# A two-helix minibinder on an AraC-family regulator

The starting design is a 65-residue minibinder that lays two helices against an AraC-family transcriptional regulator from Pseudomonadota, covering a stretch of strands and the loops beside them.

Target sequence: MRNRRAARHSGAASSDLKGIMGLPAAASGSTSCHVLAAAASGVTAFIRGAGADPDLVLGEAGFDPRDLEDPRATVPLARYVAMMERAAARSGDSHFGLRFGQQFQPEALGLIGELALAAPDVGTGLAAFARHFIQHQQNTETRLAREGRSLRLEYRIVDPRIWSRRQDAELTMGMFANLLRRALGGALEIEEVWFEHPAPEQAQAHAAAFGAPVFFAAPANAISFRAAGLERPMPARDPARFAALAEELRRIGGGGGPRDLLGAVTSEIRRKLPEGPAGIDRVAASLGLPRWTLQRRLAEHGLTYSDCIDQVRARLALMYLAEPHLSIATIAELLGYSEVSAFSRACRRLHGASPEAVRRKLGARAAPDSTTGRESPAHTA

Starting binder: MKENMTPFEKFKEAYYDFYFGYSRFLFFLFKASPNNGFAKRLYDKLLPVHRKLRIIFYKLHYEEI

Structure prediction before any mutation:
Amino acid sequence: MRNRRAARHSGAASSDLKGIMGLPAAASGSTSCHVLAAAASGVTAFIRGAGADPDLVLGEAGFDPRDLEDPRATVPLARYVAMMERAAARSGDSHFGLRFGQQFQPEALGLIGELALAAPDVGTGLAAFARHFIQHQQNTETRLAREGRSLRLEYRIVDPRIWSRRQDAELTMGMFANLLRRALGGALEIEEVWFEHPAPEQAQAHAAAFGAPVFFAAPANAISFRAAGLERPMPARDPARFAALAEELRRIGGGGGPRDLLGAVTSEIRRKLPEGPAGIDRVAASLGLPRWTLQRRLAEHGLTYSDCIDQVRARLALMYLAEPHLSIATIAELLGYSEVSAFSRACRRLHGASPEAVRRKLGARAAPDSTTGRESPAHTA
Amino acid sequence: MKENMTPFEKFKEAYYDFYFGYSRFLFFLFKASPNNGFAKRLYDKLLPVHRKLRIIFYKLHYEEI
């Protein structure tokens, strides 16, 4: 892709802030996806306490402070994500999202948090939370899946237009951990936490925050925890309130299922890629749509199928690039790219660097024993 | 869950047990690393293996609740 605007450029920032504020407020209101302002509860005070000017941070992200006052108001998801990235930058704290999430309690999420807390039992509450989260935050996939004797609560924004989202991922997993702690209390055993983004500096803070091992360059943001205590009543169970909150969330989402169009498309792409190429015809067929209908509906969002599959592939590429024994050509093949140059262009656009440069950043400090590698992930002597 | 499982489902269950056991051991080494040079060196050697295990984990099918 050699469009002058599409040359998003090889900015080498690991936080990948490149391009996020290159998307003006043109998406405001018409085709933009939304999140309930409850997701920003307490953010102004937290920005100030972190040593940044909340008026500056909000203004740079396109917010009037009053936009965040009503927790049931909708705000553009892209602006919300950008606000968190700007807050980290302006405060000089790259762990801003992690710290904000650590203190964020489920009640402050409004409807979706209240729904989970009012459930009859823990299992019902967590399943309802995952099922209804799309009604709180559009263009987002949230799943609860069983993995043997553990459960996995996964979260990812699936909108290709929102790429720089580390701070959102970290705050949201903190919010989810606090929900789990509220639901399970002393019975909670977190097995591990995943993040899609590359490992940041000082990643020990993440393990401390979750009390569990944290791995980066993973295929999803997720918390895996022991599947125990799911039959226990929620401490604040209220069946009538649970039913009413579920109904209200369904009204907000128009009565739809757990995924919107982008969620459905990206879910099918992710399901198909481990099995082989995920061509548009196969994905459209799985959704019960003609190819051209899928193209048209994506175009109504300003997207192509290539935008969707390239984002999914580029995120999965981080996992493969962290493995130094896999050649760049092999990774391009595994991800179904027709040629290495297509993979390289996607990496430069979405990661700000060539595949090889991304690889060096991901794995230079933890190279495997079978090759020459560093002894310590900290500093070499 | 353990009743009529296919051979592939039995494999996945065993793999999940192994995977999370490995993760717990890796976390033990991580916590010991600031005060123990052997734990740090072993952690650094085992962490890349965990990345390979995550690729396998991703390729396995898992149920939604």
């Amino acid at each position: 892709m050699r469009n002058r605007r599409a040359a998003r450029h090889s900015g080498a920032a690991s936080s990948d802030l490149k391009g996020i504020m290159g998307l003006p407020a043109a998406a405001s209101g018409s085709t933009s996806c939304h999140v309930l302002a409850a997701a920003a509860s307490g953010v102004t005070a937290f920005i100030r306490g972190a040593g940044a000017d909340p008026d500056l941070v909000l203004g740079e992200a396109g917010f009037d402070p009053r936009d965040l006052e009503d927790p049931r108001a909708t705000v553009p998801l892209a602006r919300y994500v950008a606000m968190m990235e700007r807050a980290a930058a302006r405060s000089g704290d790259s762990h801003f999202g992690l710290r904000f999430g650590q203190q964020f309690q489920p009640e402050a999420l409004g409807l979706i948090g209240e729904l989970a807390l009012a459930a009859p039992d823990v299992g019902t509450g967590l399943a309802a939370f995952a099922r209804h989260f799309i009604q709180h935050q559009q263009n987002t996939e949230t799943r609860l899946a069983r993995e043997g004797r553990s459960l996995r609560l996964e979260y990812r924004i699936v909108d290709p237009r929102i790429w720089s989202r580390r701070q959102d991922a970290e705050l949201t997993m903190g919010m989810f951990a606090n929900l789990l702690r509220r639901a399970l209390g002393g019975a909670l055993e977190i097995e591990e936490v995943w993040f899609e983004h590359p490992a940041p500096e000082q990643a020990q803070a993440h393990a401390a925050a979750f009390g569990a091992p944290v791995f980066f360059a993973a295929p999803a943001n997720a918390i895996s925890f022991r599947a125990a205590g799911l039959e226990r009543p929620m401490p604040a169970r209220d069946p009538a309130r649970f039913a009413a909150l579920a109904e209200e969330l369904r009204r907000i989402g128009g009565g739809g299922g757990p995924r919107d169009l982008l969620g459905a498309v990206t879910s099918e792409i992710r399901r198909k890629l481990p099995e082989g190429p995920a061509g548009i015809d196969r994905v459209a067929a799985s959704l019960g749509l003609p190819r051209w209908t899928l193209q048209r509906r994506l175009a109504e969002h300003g997207l192509t199928y290539s935008d969707c599959i390239d984002q999914v592939r580029a995120r999965l590429a981080l996992m493969y690039l962290a493995e130094p024994h896999l050649s760049i050509a092999t990774i391009a093949e595994l991800l179904g790219y027709s040629e290495v140059s297509a993979f390289s262009r996607a990496c430069r656009r979405l990661h700000g660097a060539s595949p090889e440069a991304v690889r060096r950043k991901l794995g230079a400090r933890a190279a495997p024993d079978s090759t020459t590698g560093r002894e310590s992930p900290a500093h070499t002597a | 869950m353990k009743e009529n499982m296919t051979p592939f489902e039995k494999f996945k269950e065993a793999y999940y047990d192994f995977y999370f056991g490995y993760s717990r051991f890796l976390f033990f080494l991580f916590k010991a690393s600031p005060n123990n040079g052997f734990a740090k060196r072993l952690y650094d050697k085992l962490l890349p293996v965990h990345r390979k295990l995550r690729i396998i984990f991703y390729k396995l099918h898992y149920e939604e609740i």

Binder positions run up to 65, and every target residue named here is numbered above 100. On helix 1, the binder's Tyr19 and Ser23 hydrogen-bond to target Glu192, while Asp17 and Arg24 form salt bridges with Arg149 and Glu191. Further along, Phe27 rests on the target's Gly211–Pro213 loop and Phe30 on a neighbouring helix. Helix 2 covers target Trp194 and Phe215, and the binder's tail runs beside the Arg143–Arg146 strand.

All structures and binding effects here, however believable, are computed rather than measured. Each variant is built on the running best and ranked against it.

## The helices and the acidic strands

Q: What happens when Phe27Leu, Asp44Tyr and Arg54Tyr go in together?

A: The variant ranks worse than the start. Leu27 keeps target Ala212 and Pro213 but loses Gly211, and position 44 makes no lasting contact either way. Tyr54 stays on Trp194, gives up Phe215, touches Ala218 and Pro219, and hydrogen-bonds to Arg152. With three mutations and a shifted pose, this comparison cannot single out a cause.

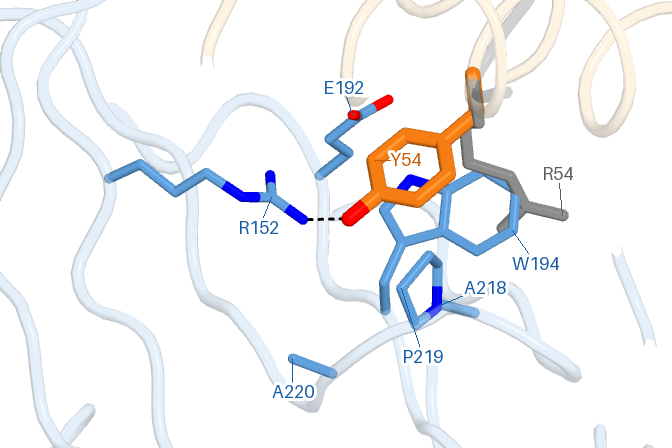
Arg54Tyr near target Arg152, Trp194 and Pro219, with the old binder laid onto the new pose, the old side chain gray, the new one orange and target residues blue. Throughout, dashed lines are the polar contacts of just the one model drawn; some don't hold up in repeat predictions, and the text doesn't count them.

Q: How do Tyr16Asn, Tyr19Met and Ile65Leu fare as a set?

A: They also rank worse. Asn16 trades packing against target Glu147 for a hydrogen bond to its backbone. Met19 lacks the hydroxyl that bonded to Glu192, and Leu65 lets go of the Leu144–Arg146 strand. The binder moves, breaking the Arg24–Glu191 salt bridge. Any of these losses could contribute.

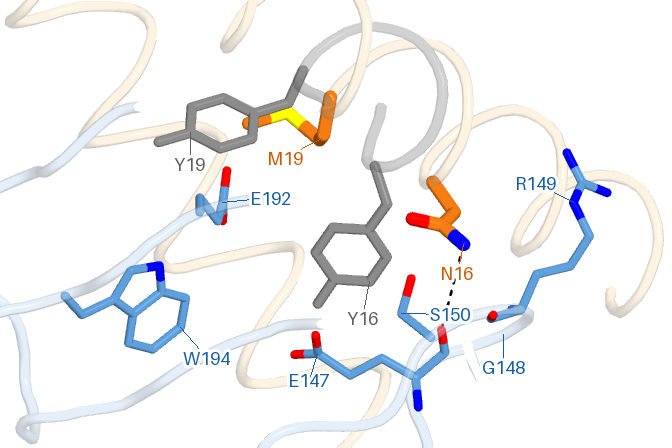
Tyr16Asn and Tyr19Met beside target Glu147, Arg149 and Glu192.

Q: What does Tyr19Lys do on its own?

A: The ranking stays about level. Lys19 replaces the hydrogen bond to target Glu192 with salt bridges to Glu147, Glu191 and Glu192. A positive charge suits this acidic patch, but Phe20 loses some of its original packing as the pose shifts, which may offset the gain. Tyr19 stays.

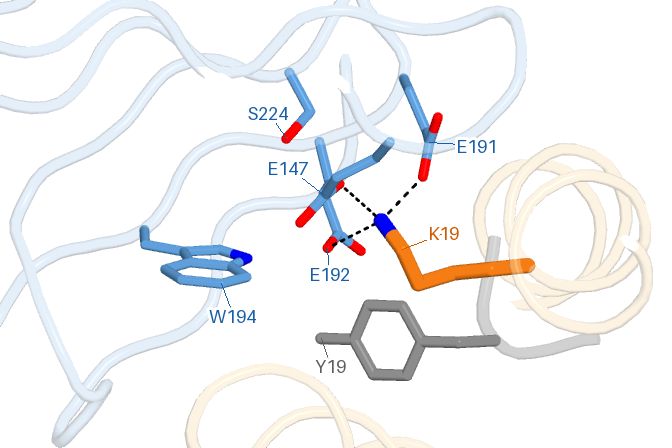
Tyr19Lys among target Glu147, Glu191 and Glu192.

## Helix 1 around the target's Pro213 loop

Q: And a lysine further along the helix, Phe30Lys?

A: This one ranks worse. The phenylalanine lies against target Gln204 and Ala207, whereas the lysine, in an altered pose, only grazes Asp369 and Ser370. Binder Leu26 also comes away from Phe215. This target helix seems to prefer a broad nonpolar ring to a flexible, charged chain.

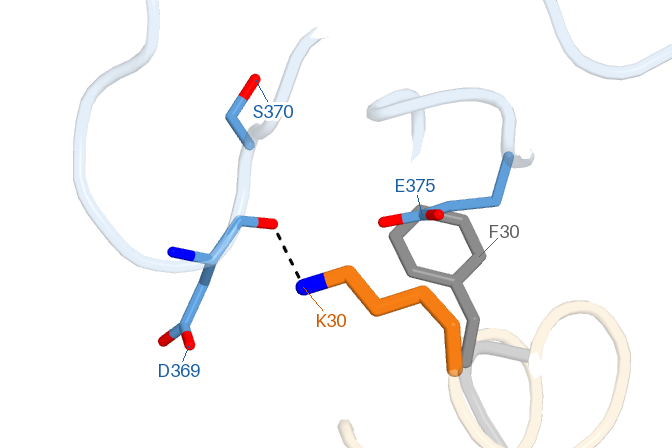
Phe30Lys with target Asp369, Ser370 and Glu375, the old binder overlaid on the new pose.

Q: Where does Phe27Ile land?

A: It ranks far worse. Of the target loop that phenylalanine covers, isoleucine reaches only Pro213, and the repositioned binder loses the contact between Phe30 and Ala207. Isoleucine branches right next to the backbone, which may put its bulk in an awkward place for this loop.

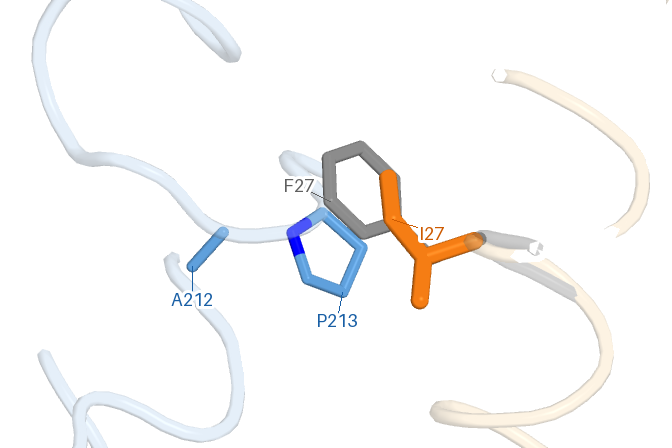
Phe27Ile at target Ala212 and Pro213, with the old binder laid onto the new pose.

Q: What is the effect of Ser23Met?

A: The result is a far worse ranking. Serine's small hydroxyl hydrogen-bonds to target Glu192. Methionine presses against Glu192, Pro213 and Phe215, but that bond is gone. Covering a charged group while removing its polar partner probably costs more than the added packing returns.

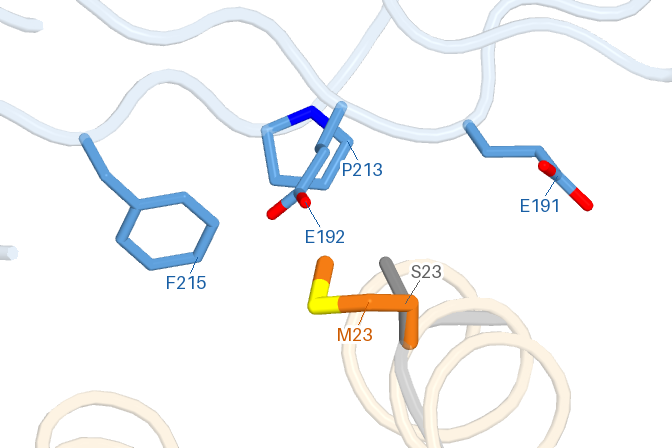
Ser23Met near target Glu192, Pro213 and Phe215, the old binder superimposed on the new pose.

Q: What about Phe27Leu by itself?

A: It ranks better and becomes the running best. Leucine gives up target Gly211 but, unlike isoleucine, holds both Ala212 and Pro213, perhaps because it branches further from the backbone. The binder resettles with Ser23 against Pro213 and Phe215, and Phe30 reaching Ala203. The first variant's setback therefore likely involves Asp44Tyr, Arg54Tyr or both.

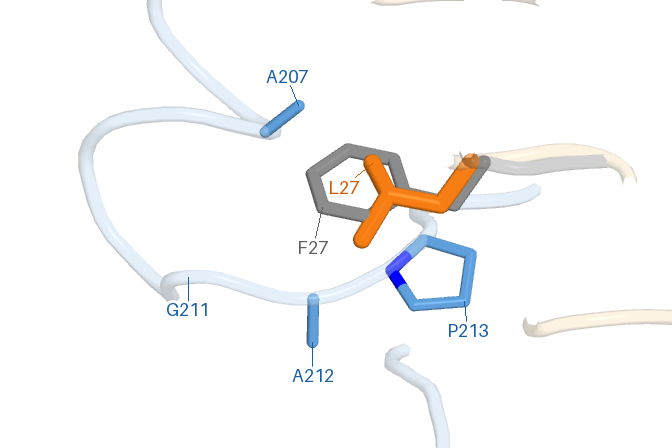
Phe27Leu beside target Gly211, Ala212 and Pro213, with the old binder overlaid on the new pose.

## The Trp194 patch and the flanks of helix 1

Q: How does the combination of Glu13Asp, Leu27Phe and Arg51Tyr compare?

A: It ranks better, and all three mutations carry forward. Asp13 only brushes target Gly148, and the restored Phe27 regains Gly211. Position 51 changes most: arginine bonds to Glu333 and the Pro274 backbone, while tyrosine nestles against Trp194, His325 and Leu326 and hydrogen-bonds to the backbone of Phe216. That makes Tyr51 a plausible contributor, though the three effects are not separated.

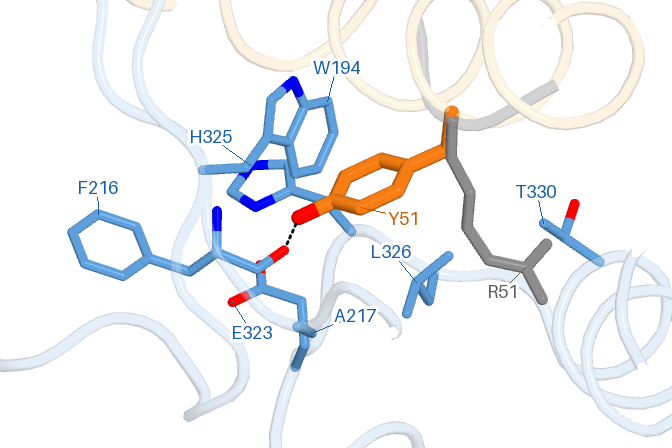
Arg51Tyr among target Trp194, Phe216, His325 and Leu326, the old binder laid onto the new pose.

Q: Does Tyr16His change the ranking?

A: Hardly at all, so Tyr16 remains. Tyrosine leans on target Glu147 and Gly148. Histidine keeps Gly148 and hydrogen-bonds to Arg149, Ser150 and the Glu147 backbone. The extra bonds bring no clear benefit, possibly because they replace bonds that water would otherwise make.

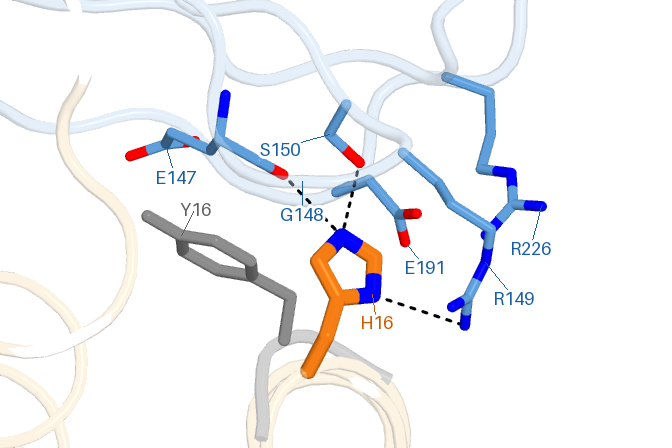
Tyr16His beside target Glu147, Gly148, Arg149 and Ser150.

Q: What comes of Tyr51Ile?

A: The variant ranks worse. Isoleucine touches target Leu326 and Thr330 but loses Trp194 and His325, and it has no hydroxyl for the Phe216 backbone. The bond from binder His50 to Glu192 goes too. Being hydrophobic is apparently not enough here, and tyrosine's ring, its hydroxyl or both seem to matter.

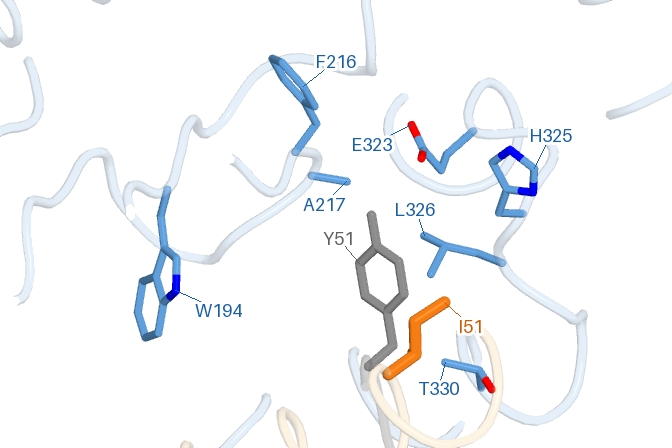
Tyr51Ile with target Trp194, Phe216, Leu326 and Thr330.

Q: How do Phe30Val, Tyr43Gly and Lys52Glu play out?

A: Together they rank far worse. None of the new residues holds a contact with the target. Val30 leaves the helix at Ala203, Gln204 and Ala207, Gly43 drops a glancing touch on Phe215, and Glu52 reverses the charge that paired with Glu333. Glycine may also loosen helix 2. The pose shifts, and each mutation's share is unknown.

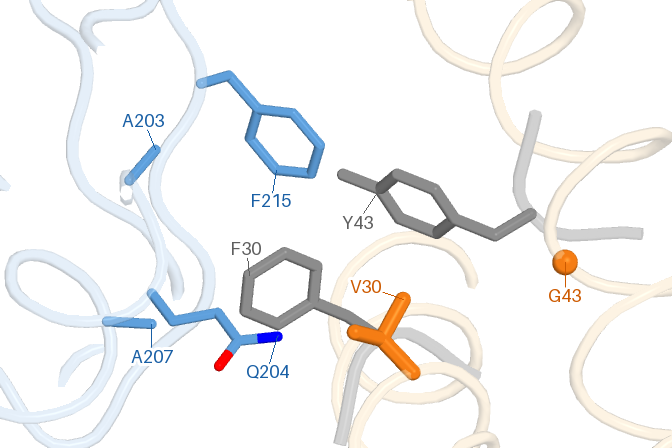
Phe30Val and Tyr43Gly with target Ala203, Gln204, Ala207 and Phe215.

Q: What if Tyr16Phe removes just a hydroxyl?

A: It ranks about the same, and the running best keeps its tyrosine. Phenylalanine sits against target Gly148 and Glu147 just as tyrosine does. Taken with the histidine variant, this suggests that position 16 accepts several kinds of ring and can do without the hydroxyl.

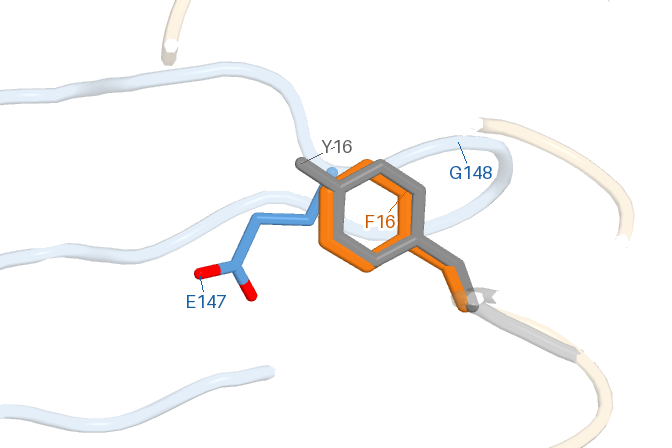
Tyr16Phe against target Glu147 and Gly148.

## Helix 2, the tail and the centre of the site

Q: How does Leu47Trp fare in helix 2?

A: It ranks worse. Tryptophan keeps leucine's contact with target Phe215 but swaps His325 for His379 and Thr380, near the end of the target chain. Binder Asp44 and Pro48 also lose His325, and His50 loses its bond to Glu192. The larger ring may unsettle its neighbours.

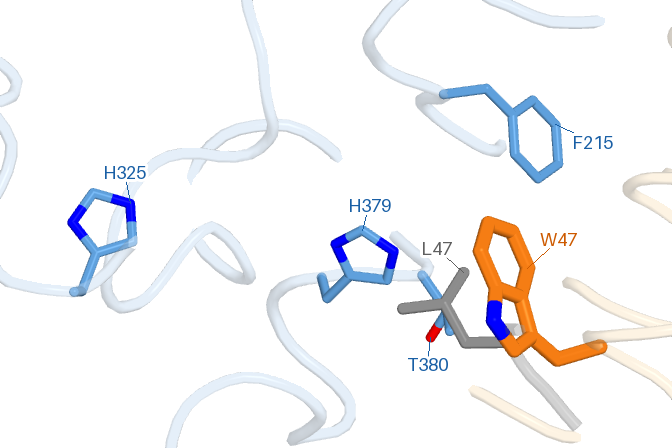
Leu47Trp with target Phe215, His325, His379 and Thr380.

Q: What follows from Tyr58Lys?

A: A better ranking, so Lys58 joins the running best. Its own contacts do not explain why: tyrosine lies against target Pro219, Pro274 and Leu334, while lysine merely skims Glu147. The benefit may come from the changed pose, in which Asp13 forms a salt bridge with Arg149 and Tyr16 hydrogen-bonds to Ser150, although Phe20 loses some packing.

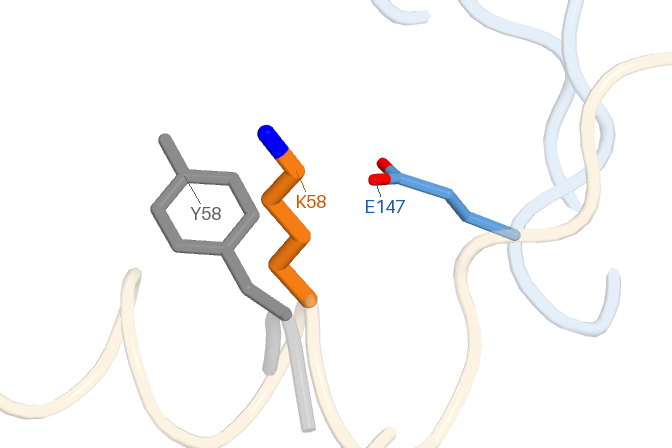
Tyr58Lys near target Glu147, with the old binder superimposed on the new pose.

Q: What does Glu64Phe do in the tail?

A: It ranks worse than the running best. Glutamate forms a salt bridge with target Arg143, while phenylalanine finds no steady partner. The binder also shifts, and Tyr16 loses its bond to Ser150. The likely cost is giving up a matched charge for an oily ring with nothing to cover.

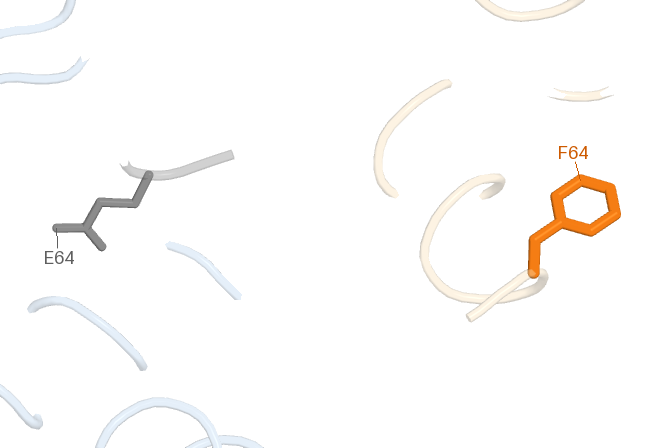
Glu64Phe with the old binder laid onto the new pose and no target residue near enough to draw.

Q: Back on helix 1, how does Ser23Phe compare?

A: It comes out far worse. The ring touches target Glu191 but cannot replace serine's hydrogen bond to Glu192, and the Asp13–Arg149 and Tyr16–Ser150 links break. Binder Arg54 picks up a salt bridge to Glu192 without rescuing the ranking. As with methionine, a large nonpolar side chain seems ill suited to these glutamates.

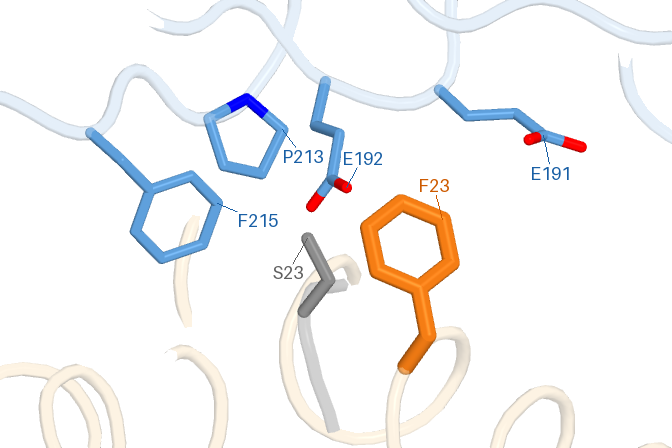
Ser23Phe among target Glu191, Glu192, Pro213 and Phe215.

## The whole interface

The best design overall is the Tyr58Lys variant, which also carries Glu13Asp and Arg51Tyr. It ranks far better than the start, and its interface is predicted with confidence.

Final binder: MKENMTPFEKFKDAYYDFYFGYSRFLFFLFKASPNNGFAKRLYDKLLPVHYKLRIIFKKLHYEEI

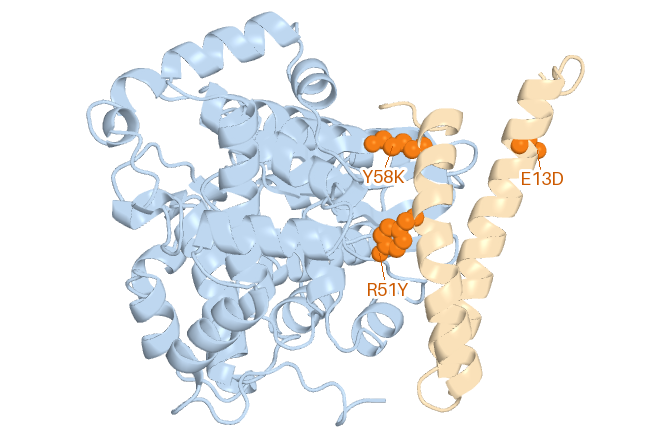
The final complex, with the target pale blue, the binder pale orange and the side chains that differ from the start as orange spheres.

At the centre of the site, the predictions favor polar partners for the target's glutamates. Binder Tyr19, Ser23 and His50 hydrogen-bond to Glu192, and Arg24 pairs with Glu191. Position 19 also accepts lysine, but position 23 appears to need a small, polar side chain.

Around that centre they favor nonpolar side chains of particular shapes: Phe30 on the Ala203–Ala207 helix, leucine or phenylalanine at 27 on the Pro213 loop, and leucine at 47 on Phe215. Tyrosine suits position 51, where it both meets Trp194 and bonds to the Phe216 backbone. At the edges, acidic residues face the target's arginines, with Asp13 and Asp17 at Arg149 and Glu64 at Arg143. Position 16 tolerates several rings, and 58 ranks better with lysine than with a more closely packed tyrosine.

The predictions argue against bulky nonpolar residues at 23, isoleucine at 27 or 51, lysine at 30, tryptophan at 47, and a ring in place of the charge at 64.